# Designing a minibinder against a Bacteroides DUF3127 protein

The target is the DUF3127 domain-containing protein from Bacteroides gallinaceum.

Target sequence: MSFEIGGKIIAVLDKRNGISASTNTPWSVQQYVIETHEQYPKKLCFDVFGEDKINQFNIQIGEELTVYFDINAREYQGRWYNSFRAWKVERTTSQPSIPAQPVIDDEKDELDILFGSSEEEPPF

Starting binder: MPPFGEFDGEAFLDLLLSLSEEEAEEAIRAQQEALERSGSEDALYEFYMYWMIYEHIKEEEEAN

Here is the predicted structure of the unmutated complex.
């Protein structure tokens, strides 16, 4: 089963690398937020893991994409932490349409939801 | 999580929370270096996920 979400990239978060820059680390991770074009838009914060994939996907704010991703969850001491890891993106470059009235969600989506949750509590 | 070779994320997180912040930082670096040598991207992603859980827990402790 494949999971996919289509929409507009509304945030590109800071790239994160492994500890220590004394040697080339082989890994980086970057998070992005995509917003759907539904009547009540939904947002997904997803990870791209690996410098090669980050550069290959080359995701920019404002782009219209379909993101293909895996889902998982990890439990620790009674709390569940979701993850959404992208493995493929496709451009929807043939659609010049401007979504008529995207819901403006200032500040609600600024919290970095470490594991793909956008709720305000708890911050994660 | 046995699927990622010898990396056990829950055990790693238990270890980190038992250490001082300086010791935890050293343990994170050491685990990262070991996993980078194994070459498993899935294990590295799993390590990253548990590292972020650790940071979340520490952030909550600082807020209290």
């Amino acid at each position: 089963m494949s999971f996919e979400i289509g929409g507009k990239i509304i945030a590109v978060l800071d790239k994160r690398n492994g500890i220590s820059a004394s040697t080339n680390t082989p890994w980086s991770v970057q998070q992005y937020v995509i917003e759907t074009h539904e009547q009540y838009p939904k947002k997904l914060c997803f990870d791209v893991f690996g410098e090669d994939k980050i550069n290959q996907f080359n995701i920019q704010i404002g782009e219209e994409l379909t993101v293909y991703f895996d889902i998982n969850a990890r439990e620790y001491q009674g709390r569940w932490y979701n993850s959404f890891r992208a493995w493929k993106v496709e451009r929807t470059t043939s659609q010049p349409s401007i979504p008529a009235q995207p819901v403006i969600d200032d500040e609600k989506d600024e919290l970095d939801i470490l594991f793909g949750s956008s709720e305000e509590e708890p911050p994660f | 999580m046995p699927p990622f070779g010898e990396f056990d994320g829950e055990a790693f997180l238990d270890l980190l929370l038992s250490l001082s912040e300086e010791e935890a930082e050293e343990a994170i670096r050491a685990q990262q270096e070991a996993l980078e040598r194994s070459g498993s991207e899935d294990a590295l992603y799993e390590f990253y996920m548990y590292w972020m859980i650790y940071e979340h827990i520490k952030e909550e402790e600082e807020a209290n």

Every verdict on binding here comes from a computed prediction, as does every structure, and none has been measured.

## The second helix and the target's loops

The first trial, Q32T, is predicted to make a looser binder than the starting design. Q32, on the binder's second helix, lies against target loop residues G18 and W27 and hydrogen bonds to the backbone of target I19. Threonine keeps only the W27 contact, probably because it is too short to span the two loops. The starting sequence remains the working design.

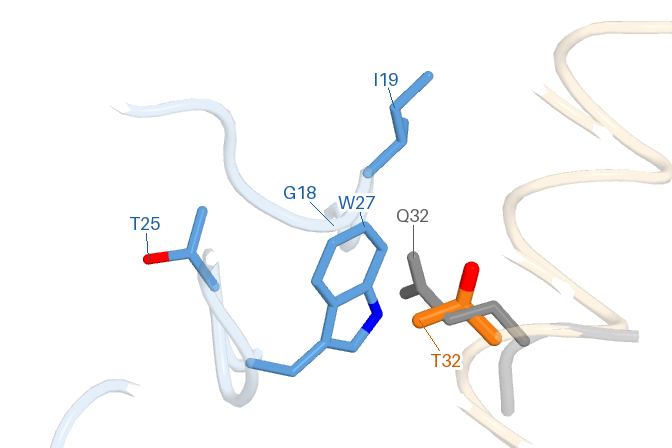
Q32T beside target G18, I19 and W27, with the old side chain in gray, the new one in orange and target residues in blue. Here and below, any dashes link polar atoms that lie close in one sampled model; the text goes by what most predictions agree on, which may be fewer bonds.

Under E36V, one turn along the helix, the interface is expected to become stronger. The glutamate touches target P26 and hydrogen bonds to target W27. Valine meets only P26, while binder Q32 gains a packing contact with target I19. A compact nonpolar side chain may suit the proline ring and let Q32 settle in. E36V joins the working design.

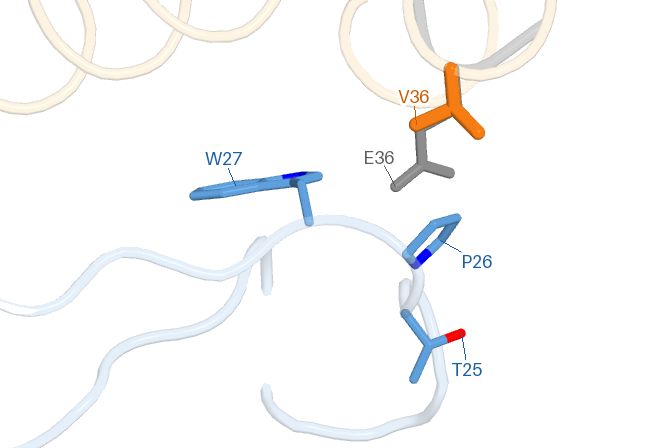
E36V with target T25, P26 and W27.

## Around target Y76, W27 and R74

E10D/D14A, on the first helix, appears inconsequential for predicted binding. Binder E10 sits near the like charge of target E75, which the shorter aspartate only grazes. Alanine gives up D14's hydrogen bond and packing with target Y76. Either both changes matter little or they offset each other, and neither is kept.

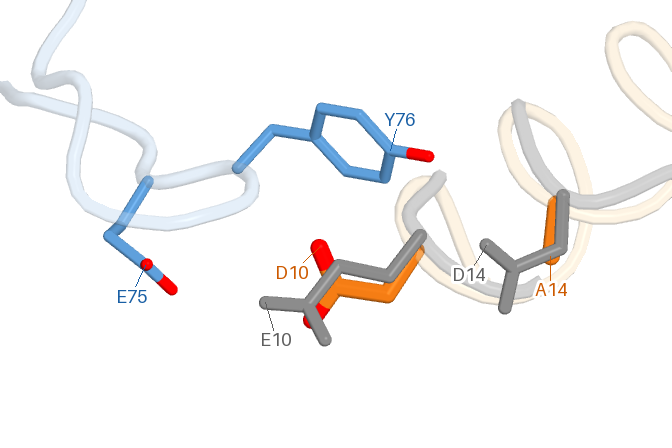
E10D/D14A with target E75 and Y76.

Q32F/D42M makes a far looser binder in the model. Phenylalanine touches target S20 and W27 but cannot form the hydrogen bonds that Q32 now makes to I19 and W27. On the third helix, methionine loses D42's salt bridge to target R85. The whole binder shifts, and its E41 also parts from R85. New second-helix contacts with target S20 and T23 evidently do not compensate, though the blame cannot be divided between the mutations.

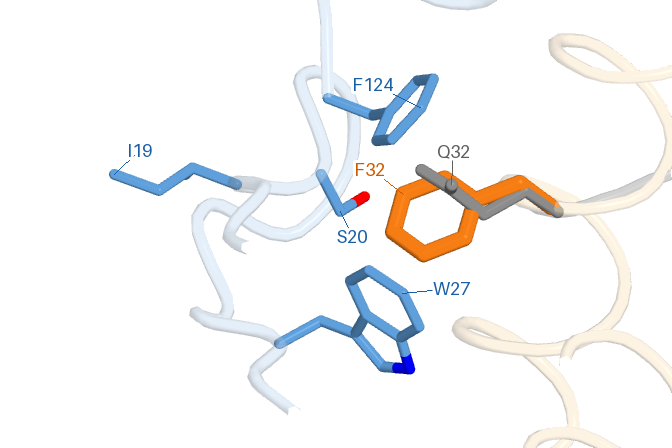
Q32F with target I19, S20 and W27, the old binder laid onto the new pose.

With M49V/Y50W, in the middle of the third helix, the predicted interface becomes stronger. Valine keeps the methionine's contact with target R74 and lets go of target S83. Tryptophan rests against R74, as the tyrosine does, and also reaches target Y76. Its broader ring plausibly covers this patch better, although the two mutations are not tested separately. Both enter the working design.

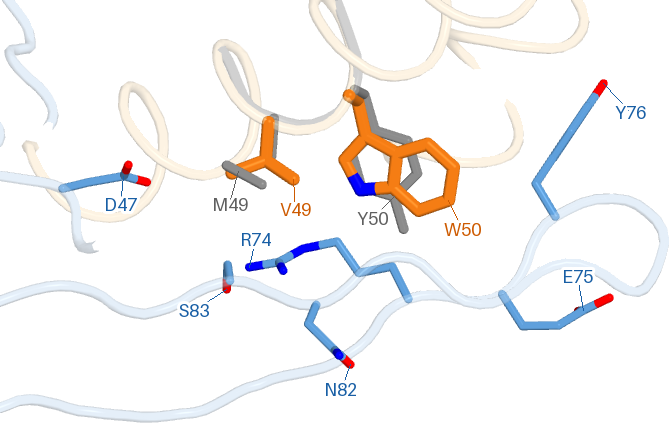
M49V/Y50W with target residues including R74, Y76 and S83.

## Around target F49, Y81 and I19

L44M looks neutral for computed binding. Binder L44 lies against target F49, and methionine holds that contact while extending to target W27. A flexible hydrophobic chain seems acceptable here, but the extra reach brings no clear gain, so leucine stays.

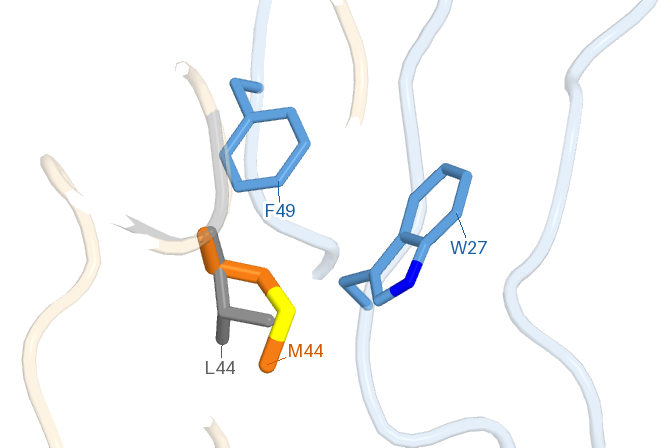
L44M with target W27 and F49.

I28F/H56W is expected to loosen binding. Binder I28 touches target I19, whereas phenylalanine finds no steady partner, and binder W51 loses I19 too. At position 56, tryptophan retains the histidine's contact with target Y81 but drops its hydrogen bond to target R79. Both larger side chains thus cost an interaction, and either could account for the decline.

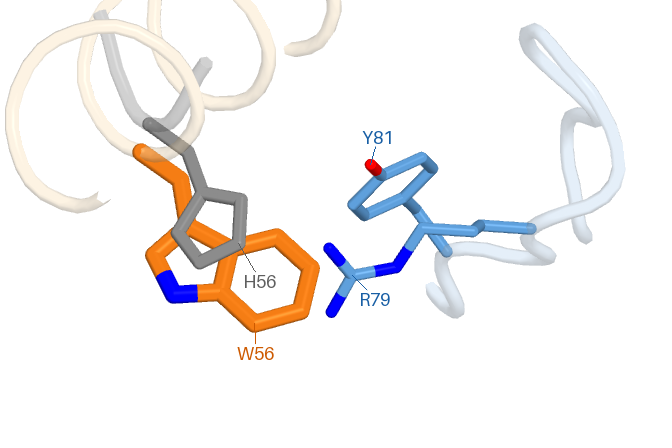
H56W with target R79 and Y81.

Under R29H, the modelled interface is neither stronger nor weaker. Arginine and histidine both lean on target I19 from the second helix, which suggests that this contact needs some side-chain surface more than a positive charge. The working design keeps R29.

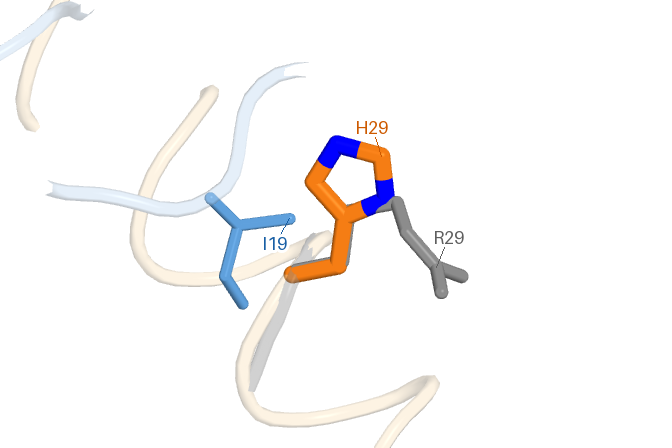
R29H with target I19.

## The third helix opposite target W27

Y48N is predicted to be highly detrimental to binding. The binder's tyrosine covers a hydrophobic patch formed by target W27, V29 and F49. With a small, polar asparagine there, the binder repositions and residue 48 meets target Y81 instead. Binder R29 and Q32 also lose their hold on target I19. The ring therefore seems to anchor the binder's overall placement.

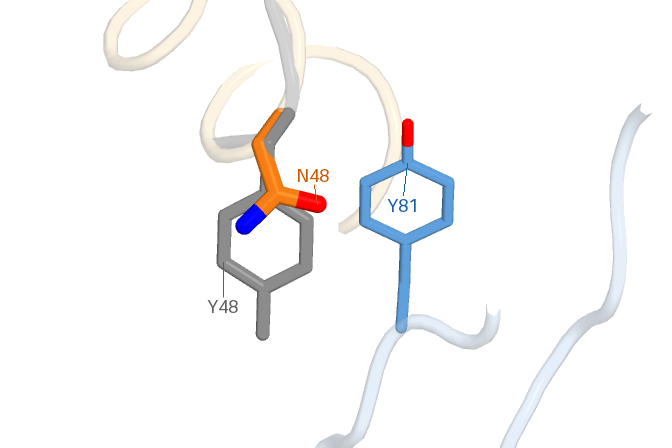
Y48N with target Y81, the old binder laid onto the new pose.

F47K, next door, makes a much looser binder by prediction. The phenylalanine sits against target W27, while lysine makes no lasting contact with the target. Binder Q32 also loses its contact with target P26 and its hydrogen bond to W27. One reading is that F47 holds the target's tryptophan where Q32 can engage it, a job poorly suited to a flexible, charged chain.

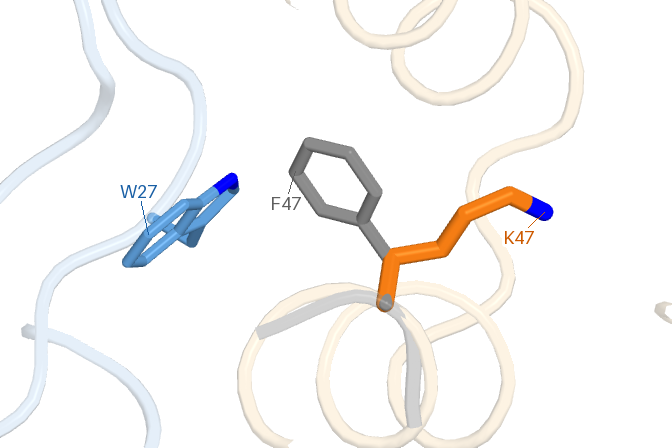
F47K with target W27.

## The target's stretch from E75 to R79

Under L13H/E60I, the computed interface becomes far weaker. Histidine preserves the leucine's contact with target Y76 and adds a hydrogen bond to it. Isoleucine removes E60's salt bridge to target R79 and scarcely reaches that residue. The cost may come from the lost charge pair, from putting a polar ring in a leucine's place, or from both.

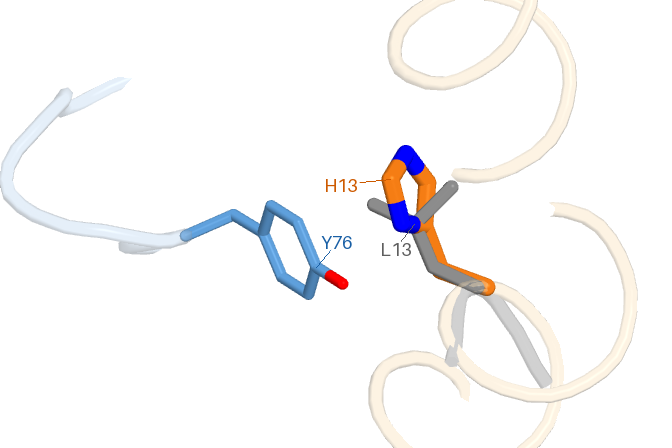
L13H with target Y76.

E10R appears to make no real difference to predicted binding. In the working design, E10 touches target Y76. Arginine does the same and adds both a salt bridge to target E75 and a hydrogen bond to its backbone. These contacts look favorable and do not explain the flat result. The mutation is not carried forward.

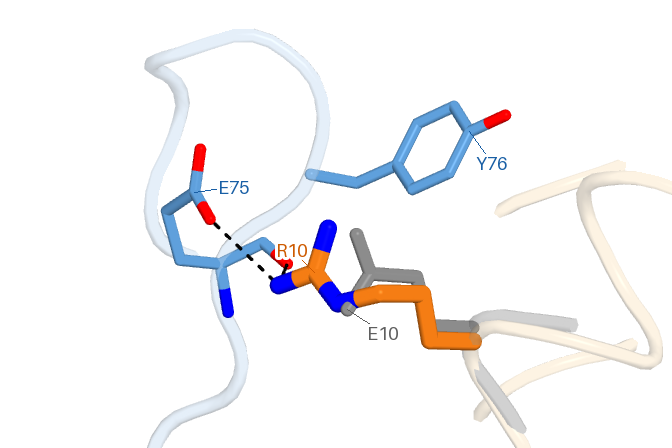
E10R with target E75 and Y76.

## The target's aromatic side chains

L44F is modelled as a looser binder. Leucine touches only target F49, whereas phenylalanine also reaches target P26 and W27. Elsewhere, however, binder E46 loses its packing against target R74, and binder W51 loses target I19. Since methionine is tolerated here, the rigid bulk of the ring may be disturbing how the third helix sits.

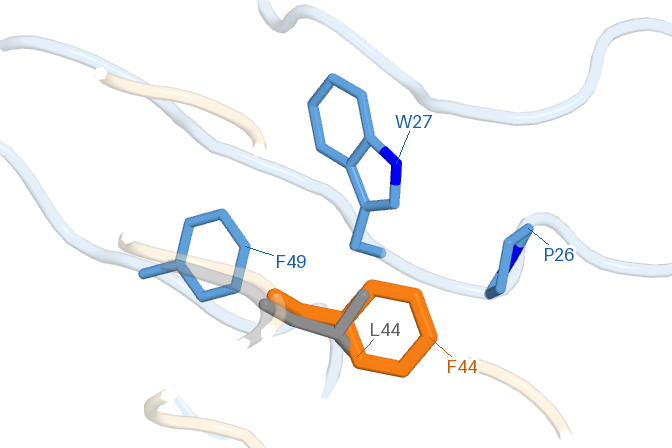
L44F with target P26, W27 and F49.

With L13F/I53V, the interface is expected to weaken. Each position keeps its partner, target Y76 for residue 13 and target Y81 for residue 53. Yet binder E10 and D14 both come away from Y76, breaking D14's hydrogen bond. Phenylalanine may crowd its neighbors off the tyrosine, though the smaller valine could contribute as well.

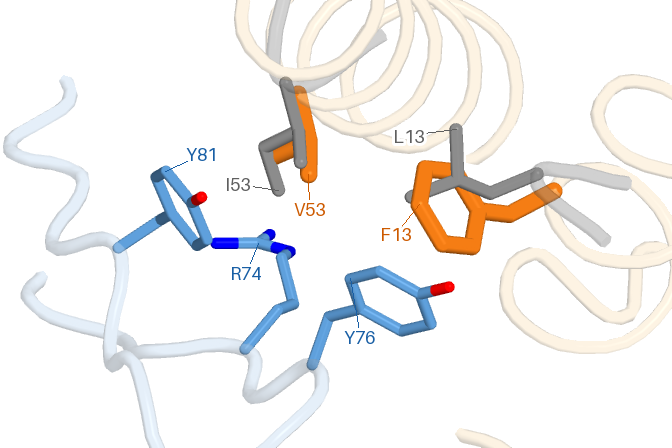
L13F/I53V with target R74, Y76 and Y81.

Q32L appears very damaging to modelled binding. In the working design, Q32 touches target G18, I19, P26 and W27, with hydrogen bonds to the I19 backbone and to W27. Leucine keeps only a nonpolar contact with W27, and binder R29 slips off I19. Because leucine is close to glutamine in size, the amide's hydrogen bonding is probably what this site needs.

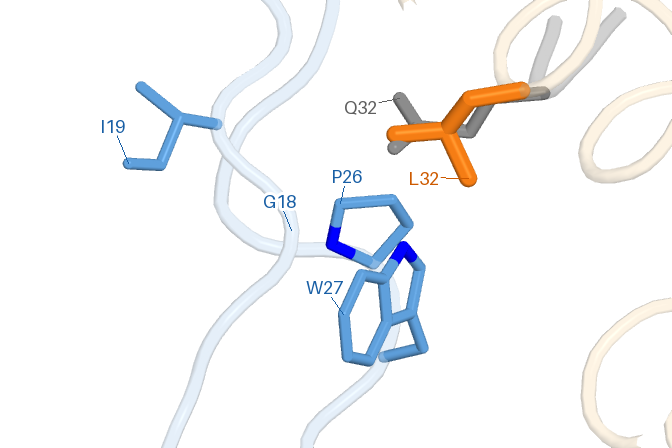
Q32L with target G18, I19, P26 and W27.

## Across the target's strands and loops

I53Y/E60R yields a predicted looser binder. Tyrosine keeps the isoleucine's contact with target Y81, hydrogen bonds to its backbone and reaches target R74. Arginine at position 60, meanwhile, replaces the salt bridge to target R79 with two positive charges side by side. That repulsion plausibly outweighs anything the tyrosine offers, but neither mutation is tested alone.

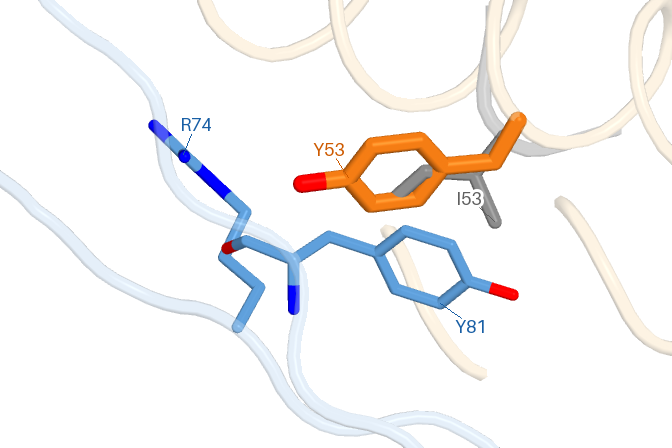
I53Y with target R74 and Y81.

Under Q32H/E46Y, the predicted interface becomes much weaker. Histidine still touches target I19 and hydrogen bonds to target W27, but it loses G18, P26 and the bond to the I19 backbone. Tyrosine forfeits E46's salt bridge and packing with target R74, making only glancing contact. Both losses could matter, and the missing backbone bond is common to every replacement tried for Q32.

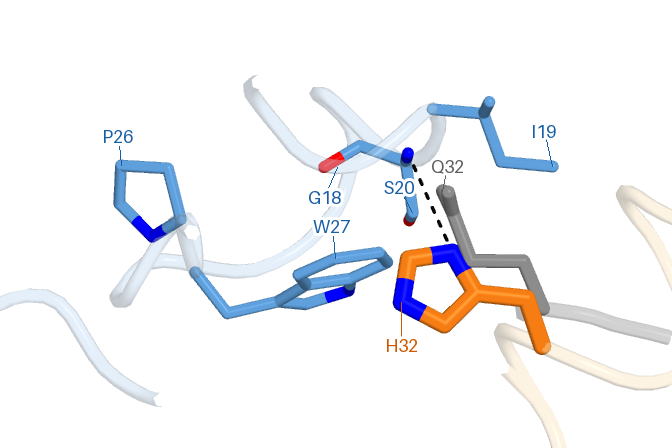
Q32H with target G18, I19, P26 and W27.

I28V/L44R appears detrimental to computed binding. Valine still meets target I19 and arginine still meets target F49, so the contacts alone do not explain the result. A charge beside the target's phenylalanine may be costly, or the shorter valine may fit less snugly.

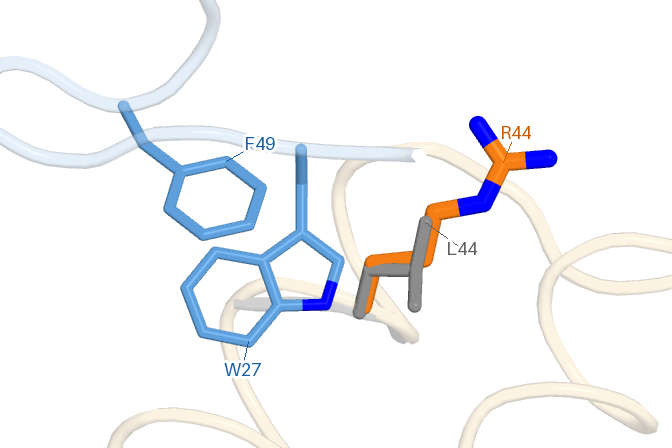
L44R with target W27 and F49.

## What this target wants from a binder

The best design carries E36V/M49V/Y50W. It is predicted to bind far better than the starting design, and its interface is modelled with confidence.

Final binder: MPPFGEFDGEAFLDLLLSLSEEEAEEAIRAQQEALVRSGSEDALYEFYVWWMIYEHIKEEEEAN

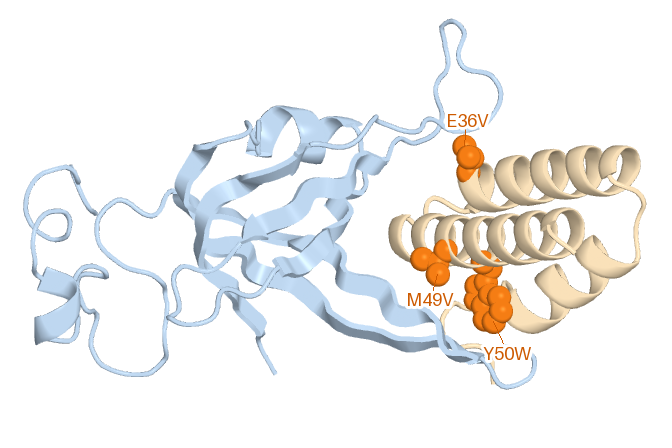
The final complex, with the target in pale blue, the binder in pale orange and the side chains that differ from the start as orange spheres.

The predictions favor an aromatic center on the binder's third helix, with F47 against target W27 and Y48 across target W27, V29 and F49. Alongside it they favor glutamine at position 32, hydrogen bonding to the target's I19 backbone and to W27. Single mutations at each of these positions cause large predicted losses. The gains come from a compact valine at 36 against target P26, and from V49 and W50 together over target R74 and Y76.

Around that center, the predictions favor keeping acidic side chains opposite the target's arginines: binder D42 with R85, E46 with R74 and E60 with R79. That evidence comes from paired mutations, as does the case for keeping binder L13, I28, I53 and H56, so it is less certain. Binder position 44 does best with leucine or methionine, while positions 10 and 29 tolerate the changes tried.

The changes to avoid, on these predictions, are polar or charged replacements for the central aromatics, substitutions at Q32, a bulky ring at 44 and probably a positive charge facing target R79. An added contact is no guarantee of better predicted binding, especially when a neighboring residue loses one in exchange.